Client: Which surface of the target, an MJ0042 family finger-like domain-containing protein from Micromonosporaceae, does this antibody Fv cover?

The target sequence: MPPDMRLRCTVCGQDYLAPYRNTVNGERFLLCAECDSVWLPGDDTSRPSGHSLSTVFAGHQFRPDEGDWDLIEPVPDGG

The starting Fv: VH: EVQLQQSGPELVKPGASVKMSCKASGYTLTNNVFHWVKQKPGQGLEWIGYIIVNHDITKYNEKFKGKATLTSDKSSSTAYMELSSLASEDSAVYYCARRYDPLALAYWGQGTLVTVSA VL: NIMMTQSPSSLAVSAGEKVTMSCKSSQSVLDALGIDYKLAWYQQKPGQSPKLLIYWASDRYSGVPDRFTGSGSGTDFTLTISSVQAEDLAVYYCHQFRRYYTFGGGTKLEIK

Co-folded model of the target and the binder:
Amino acid sequence: MPPDMRLRCTVCGQDYLAPYRNTVNGERFLLCAECDSVWLPGDDTSRPSGHSLSTVFAGHQFRPDEGDWDLIEPVPDGG
Amino acid sequence: EVQLQQSGPELVKPGASVKMSCKASGYTLTNNVFHWVKQKPGQGLEWIGYIIVNHDITKYNEKFKGKATLTSDKSSSTAYMELSSLASEDSAVYYCARRYDPLALAYWGQGTLVTVSA
Amino acid sequence: NIMMTQSPSSLAVSAGEKVTMSCKSSQSVLDALGIDYKLAWYQQKPGQSPKLLIYWASDRYSGVPDRFTGSGSGTDFTLTISSVQAEDLAVYYCHQFRRYYTFGGGTKLEIK
Repeated sequence: MPPDMRLRCTVCGQDYLAPYRNTVNGERFLLCAECDSVWLPGDDTSRPSGHSLSTVFAGHQFRPDEGDWDLIEPVPDGG
Repeated sequence: EVQLQQSGPELVKPGASVKMSCKASGYTLTNNVFHWVKQKPGQGLEWIGYIIVNHDITKYNEKFKGKATLTSDKSSSTAYMELSSLASEDSAVYYCARRYDPLALAYWGQGTLVTVSA
Repeated sequence: NIMMTQSPSSLAVSAGEKVTMSCKSSQSVLDALGIDYKLAWYQQKPGQSPKLLIYWASDRYSGVPDRFTGSGSGTDFTLTISSVQAEDLAVYYCHQFRRYYTFGGGTKLEIK
């Protein structure tokens, strides 16, 4: 992906957004790996997100030593 | 140019708490994220956590959960760290720092020396 | 959890000599986009705050002399000082920020 096509996180500003997949339901989303902010499909990335990994998995029953990050995986660039 | 001014040194007794400050000035950055880093005398650097002032979001190194509490005052561009239940291992210089986003921690305060002494 | 190991822990060289120090991470520090290594180097002179030298493994921060070179990929990273000067007396830390923030143990450089 060309450097000038990267999207900066509009919540923390510290990192770029990257595509991930929810391994429980298959849904793709954009994530700031620094602050865990989430943009679902259709969300406006120029605005601060109203979602986070914790809100995405709020109803999930976690196993011991399982966290939000264990339930997601990076999606390779479509490039 | 961002400048970070930290509060002065603290001499405290075991079991007490201390609250230190980090004030940003000369601001040219759009975000308000303050990082905190511990350095024991003659030892390396250890990340404590950060606070995102404009969203009141904190992130902690697991080791410092329950020891450090990060707060802030957006109107004065000041971040605070409180250390509780002080013990000798808490004697250190504590730095605040900020990233030159999205690069790395480019801006550092002068450090606050905390000495825990009976 | 990404652990950072630096070597050597200390070394002493004469002014004008070339110095190389190593930093190894327990797992990749490449970002999820596959573009930037989330790896930095800092210099800390006695009695001073740390100072950023290198970000993204190989990019010099503003004002850093070009005798300082960062290199490496994957999990193996190197800071090189091509001609050491007296003012380079410091401890050098590598730092990963791919997941949380972890510093290496430092390499202390002494100048004779």

Consultant: Mostly loops. The VH covers V11 through Y16 and reaches R8 and P48, the VL meets R6, D15, A18, Y20 and W69, and both chains touch E34. Numbering is sequential along each chain; binder residues carry VH or VL, and unmarked residues are the target's. Every structure and outcome here is computed, and none is measured.

Client: If we swap in H to R at VH position 35 and K to N at VH position 59, does the binder hold on any differently?

Consultant: Yes, its predicted hold weakens. VH H35 hydrogen-bonds to Q14, whereas the arginine pairs with E34. VH N59 bonds to the target's D36 in place of the E34 backbone. The binder shifts, and VH Y50 loses its bond to the E34 side chain. Either edit could be responsible.

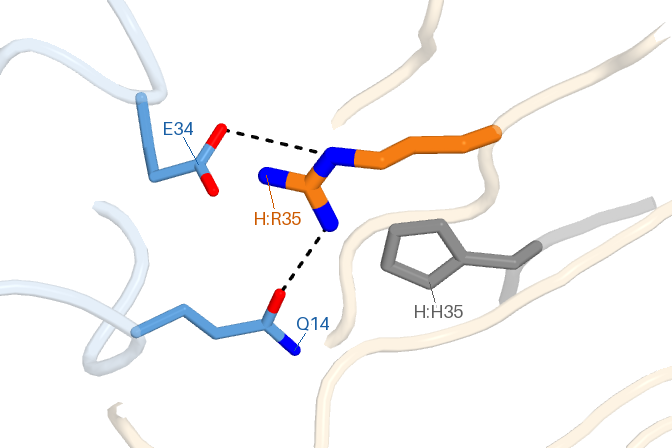
H to R at VH position 35 beside Q14 and E34, with the old side chain gray, the new one orange and target residues blue. The close-ups each come from a single predicted structure, whose polar contacts are dashed; the description keeps to bonds found in a majority of the models.

Client: Does F to P at VL position 97 weaken binding?

Consultant: Yes, severely, in the prediction. VL F97 only grazes E34, and this candidate has no reliable placement on the target. Proline restricts the backbone and removes an aromatic ring, so it may disturb the shape of CDR-L3.

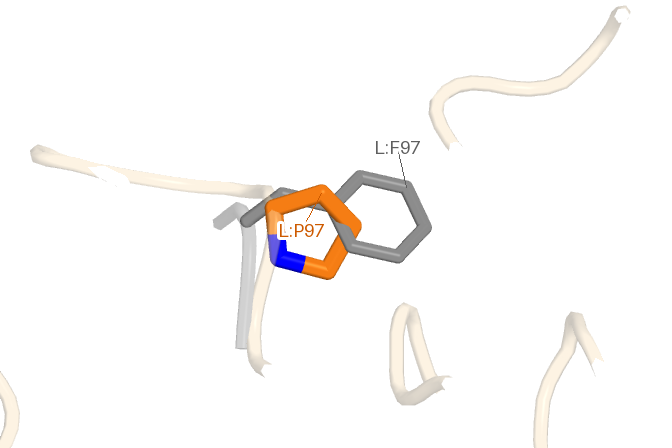
F to P at VL position 97, overlaid on the earlier pose, with no target residue near enough to draw.

Client: Does H to F at VH position 55 improve binding?

Consultant: Yes, as modelled, and this candidate becomes the parent sequence. The histidine lies against V11 and P48 and hydrogen-bonds to the V11 backbone. Phenylalanine gives up that bond but keeps both neighbours, whose nonpolar side chains probably suit a greasier ring.

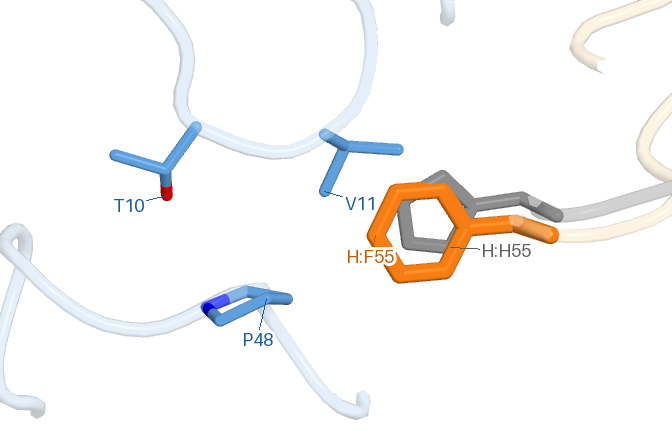
H to F at VH position 55, with T10, V11 and P48.

Client: True or false: P to I at VH position 102 would cost some binding.

Consultant: False; it gains predicted binding, and the edit joins the parent sequence. Proline touches R8 and Y16, while isoleucine lies along Q14, D15 and Y16. Next door, VH D101 leaves G13 and Q14 to form a salt bridge with R8. A branched side chain on a freer backbone may settle CDR-H3 better.

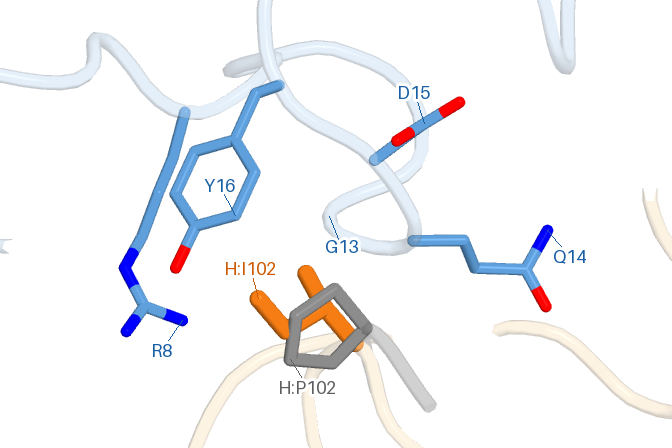
P to I at VH position 102, with R8 and G13 through Y16.

Client: Does R to T at VH position 99 confer improved recognition?

Consultant: No, predicted recognition worsens sharply. The arginine rests against Q14, bonds to its backbone and forms a salt bridge with E34. Short, neutral threonine only brushes Q14, and the salt bridge that VH K59 makes to E34 in the parent sequence goes too. Reach and charge both seem to matter.

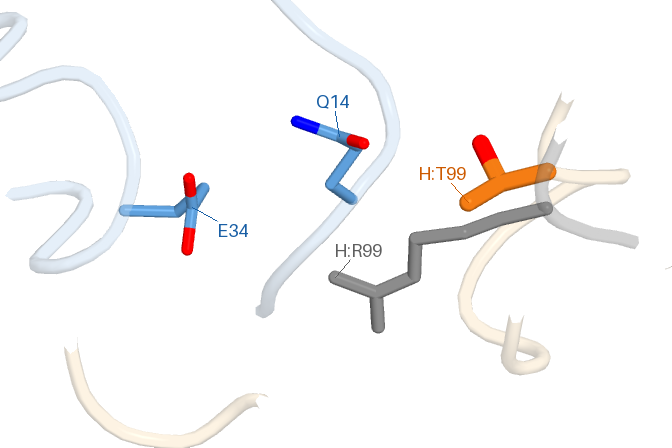
R to T at VH position 99, with Q14 and E34.

Client: If we swap in Y to R at VL position 101, does the hold change?

Consultant: Yes, it is predicted to loosen. Tyrosine both presses against E34 and hydrogen-bonds to it. Arginine offers a salt bridge, but VH Y50 and VH K59 lose their links to that side chain. A new charge pair apparently cannot replace the existing network.

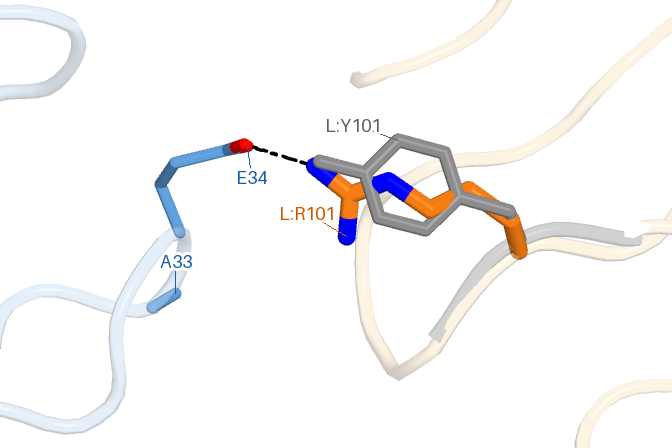
Y to R at VL position 101, with A33 and E34, the old binder overlaid on the new pose.

Client: Does D to L at VH position 101 weaken binding?

Consultant: No, predicted binding looks unaffected, and the parent sequence stays. Leucine drops the salt bridge to R8 and only skims R8, G13 and Q14. Meanwhile VH N31 reaches V11 and C12, and VH I102 meets R8, which may compensate.

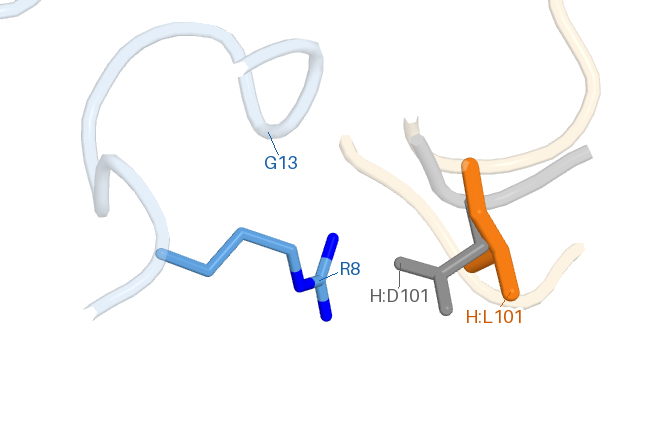
D to L at VH position 101, with R8 and G13.

Client: Does I to F at VH position 102 improve binding?

Consultant: No, it makes computed binding worse. Phenylalanine keeps isoleucine's contacts with Q14, D15 and Y16 and adds R8 and G13. The contacts don't explain the loss, though the rigid ring may fit awkwardly.

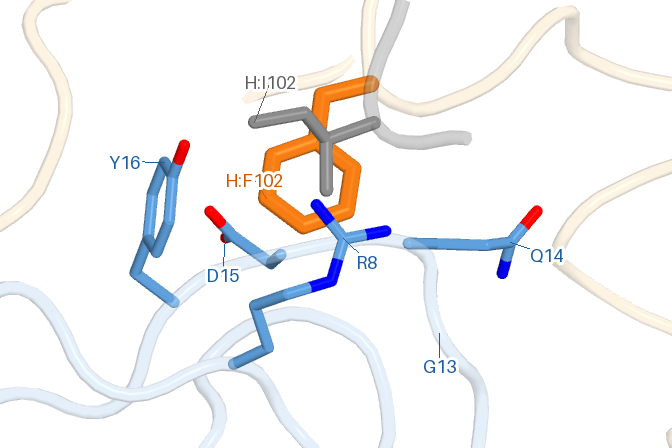
I to F at VH position 102, with R8 and G13 through Y16.

Client: True or false: I to T at VH position 52 would cost some binding.

Consultant: True, some predicted binding is lost. Isoleucine covers V11 and C12; the smaller, more polar threonine reaches only C12. The salt bridge from VH K59 to E34 also disappears. This patch seems to want nonpolar bulk.

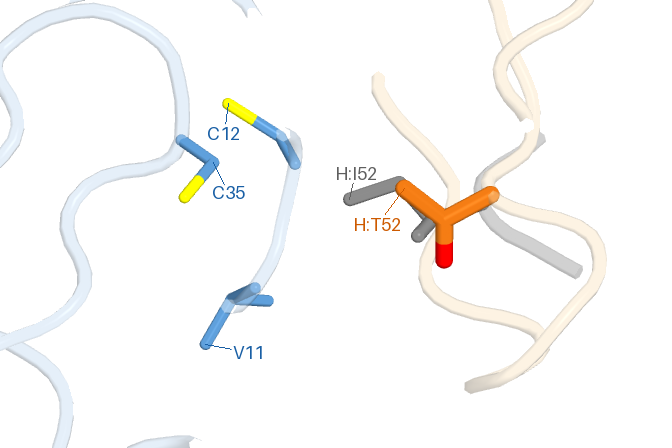
I to T at VH position 52, with V11, C12 and C35.

Client: Does K to R at VL position 38 confer improved recognition?

Consultant: No, modelled recognition is unchanged, so lysine stays. Both side chains form a salt bridge with D15, suggesting that either positive group serves.

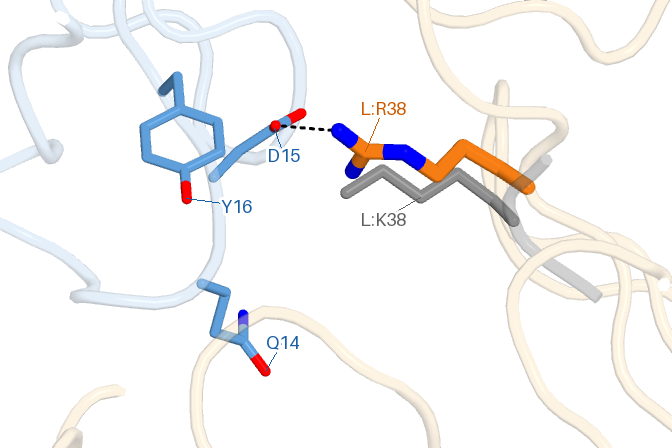
K to R at VL position 38, with Q14, D15 and Y16.

Client: If we swap in K to R at VH position 59 and K to E at VL position 38, does the hold differ?

Consultant: Yes, the predicted hold slips. VH R59 keeps the bond to the E34 backbone and touches C35, but its salt bridge moves from E34 to the target's D36. VL E38 puts a negative charge beside D15, turning attraction into repulsion. That is a plausible cause, though the edits arrive together.

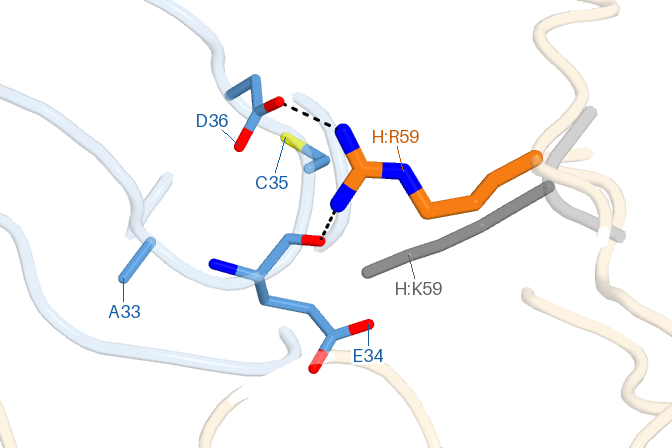
K to R at VH position 59, with the target's A33 through D36.

Client: Do Y to K at VH position 50 and I to Q at VH position 102 weaken binding?

Consultant: No, predicted binding is about level, and neither is kept. VH K50 trades tyrosine's grip on the E34 side chain for backbone bonds to A33 and E34. VH Q102 stays against D15 and Y16 and bonds to the G13 backbone. The binder shifts, with VH V33 and VH H35 moving from Q14 to E34, so gains and losses may cancel.

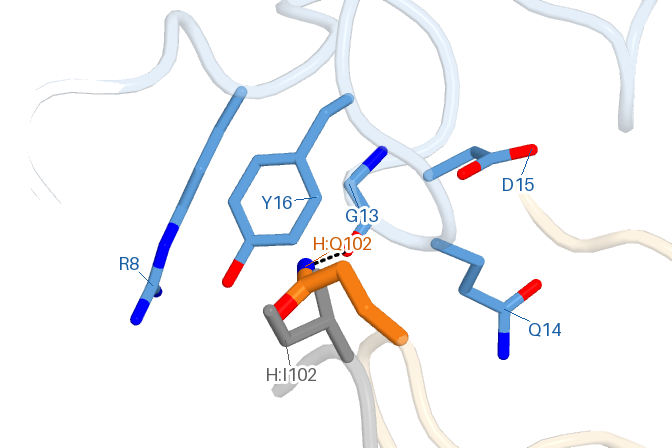
I to Q at VH position 102, with R8 and G13 through Y16.

Client: Do K to R at VH position 59 and I to M at VL position 35 improve binding?

Consultant: No, the pair is roughly neutral in the prediction and is not carried forward. VH R59 again moves its salt bridge to the target's D36, and VL M35 leans on R6, which isoleucine hardly reaches. Since VH R59 is tolerated here, suspicion for the earlier loss falls more on VL E38.

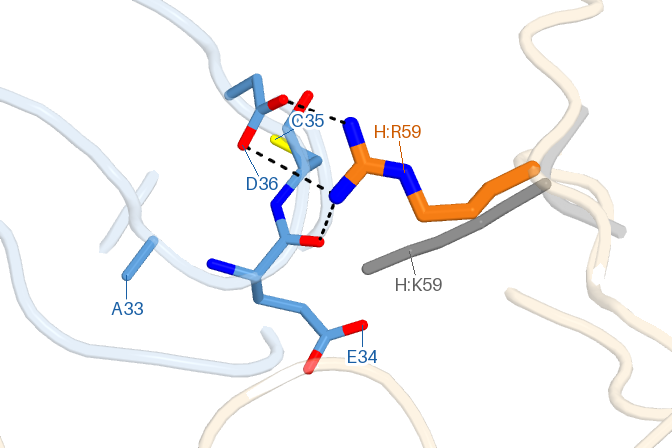
K to R at VH position 59, with the target's A33 through D36.

Client: True or false: D to E at VH position 101 with D to P at VL position 31 would cost some binding.

Consultant: False; predicted binding rises, and both enter the parent sequence. The longer VH E101 keeps the salt bridge to R8 and also lies against it. VL position 31 has no lasting target contact either way, but its loop changes partners: VL A32 gains P74, VL L33 gains P19 and P74, and both VL L33 and VL D36 release R6. Proline may reshape CDR-L1, but the credit cannot be divided.

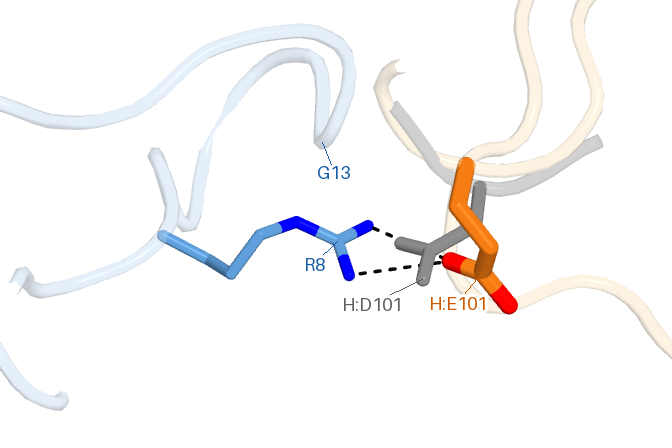
D to E at VH position 101, with R8 and G13.

Client: Does I to Y at VL position 35 confer improved recognition?

Consultant: No, expected recognition is much the same, so isoleucine remains. It now touches M1, whereas tyrosine bonds to the M1 backbone and meets P3. Contacts with a probably mobile chain end may be worth little.

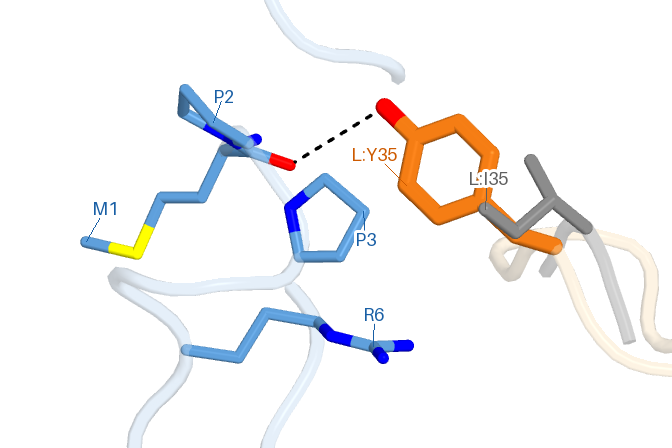
I to Y at VL position 35, with M1, P2, P3 and R6.

Client: If we swap in Y to W at VL position 101, does the binder hold on differently?

Consultant: Yes, less well in the model. Tryptophan still touches and hydrogen-bonds to E34, but VH R99 loses its salt bridge there. As with arginine, the replacement seems to unsettle the other partners of E34.

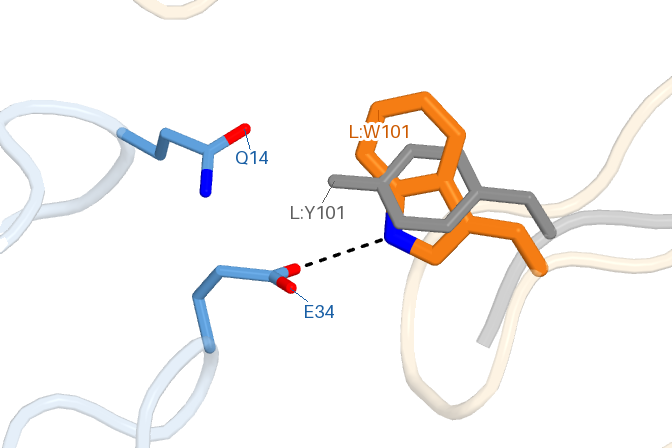
Y to W at VL position 101, with Q14 and E34.

Client: Does I to P at VH position 102 weaken binding?

Consultant: Yes, predicted binding falls steeply. Isoleucine by now spans R8, Q14, D15 and Y16, and the restored proline keeps only Y16. That agrees with the earlier gain from the opposite edit.

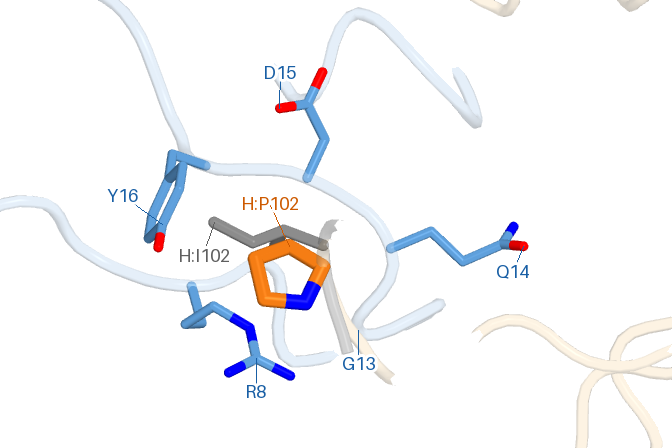
I to P at VH position 102, with R8 and G13 through Y16.

Client: Do V to N at VH position 33 and Y to H at VL position 101 improve binding?

Consultant: No, they make predicted binding far worse. VH N33 stays on Q14 but exchanges valine's nonpolar contact with C12 for a backbone hydrogen bond. VL H101 bonds to E34 without tyrosine's close packing, and VH Y50 and VH K59 again lose that side chain. Either edit may contribute.

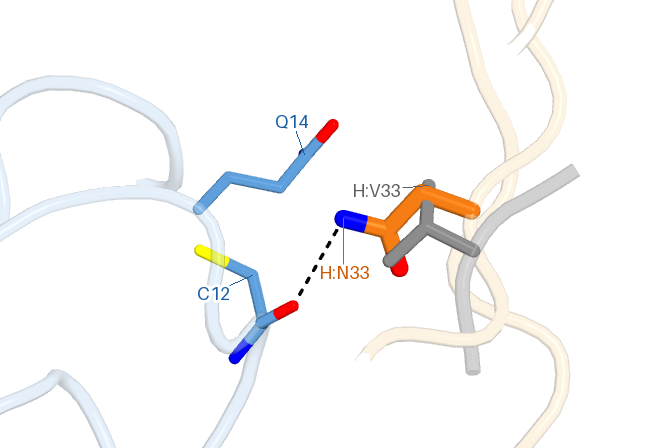
V to N at VH position 33, with C12 and Q14.

Client: Which design comes out best?

Consultant: The parent sequence carrying VH F55, VH E101, VH I102 and VL P31. It is predicted to bind far better than the start, with moderate confidence in the interface.

Its sequence: VH: EVQLQQSGPELVKPGASVKMSCKASGYTLTNNVFHWVKQKPGQGLEWIGYIIVNFDITKYNEKFKGKATLTSDKSSSTAYMELSSLASEDSAVYYCARRYEILALAYWGQGTLVTVSA VL: NIMMTQSPSSLAVSAGEKVTMSCKSSQSVLPALGIDYKLAWYQQKPGQSPKLLIYWASDRYSGVPDRFTGSGSGTDFTLTISSVQAEDLAVYYCHQFRRYYTFGGGTKLEIK

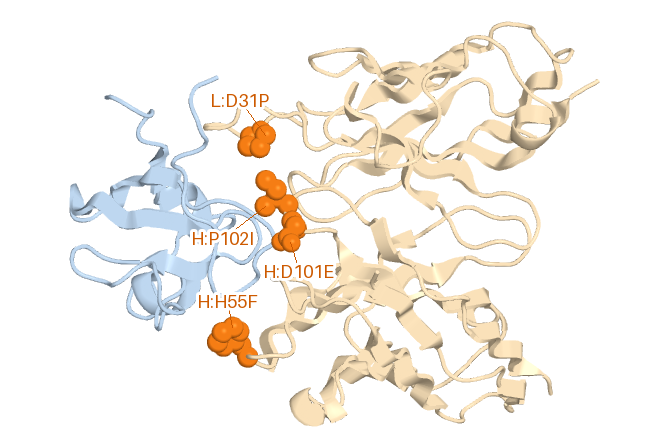
The whole final complex, with the target pale blue, the binder pale orange and side chains that differ from the start as orange spheres.

Client: What does this target want from a binder?

Consultant: The predictions favor an intact network around Q14 and E34: long, positive VH R99 spanning both, VH H35 bonding to Q14, and VH Y50, VH K59 and VL Y101 surrounding E34. They favor nonpolar side chains over V11, C12 and P48, namely VH I52, VH F55 and perhaps VH V33. Isoleucine suits VH position 102 along Q14 to Y16, and lysine or arginine suits VL position 38 opposite D15. VH E101 with VL P31 helps as a pair, while VL position 35 looks permissive.

They disfavor proline at VL position 97, proline or phenylalanine at VH position 102, small polar threonine at VH positions 52 and 99, replacing VL Y101, and probably a negative charge facing D15. Extra contacts alone do not ensure better predicted binding, especially when they displace the partners of E34.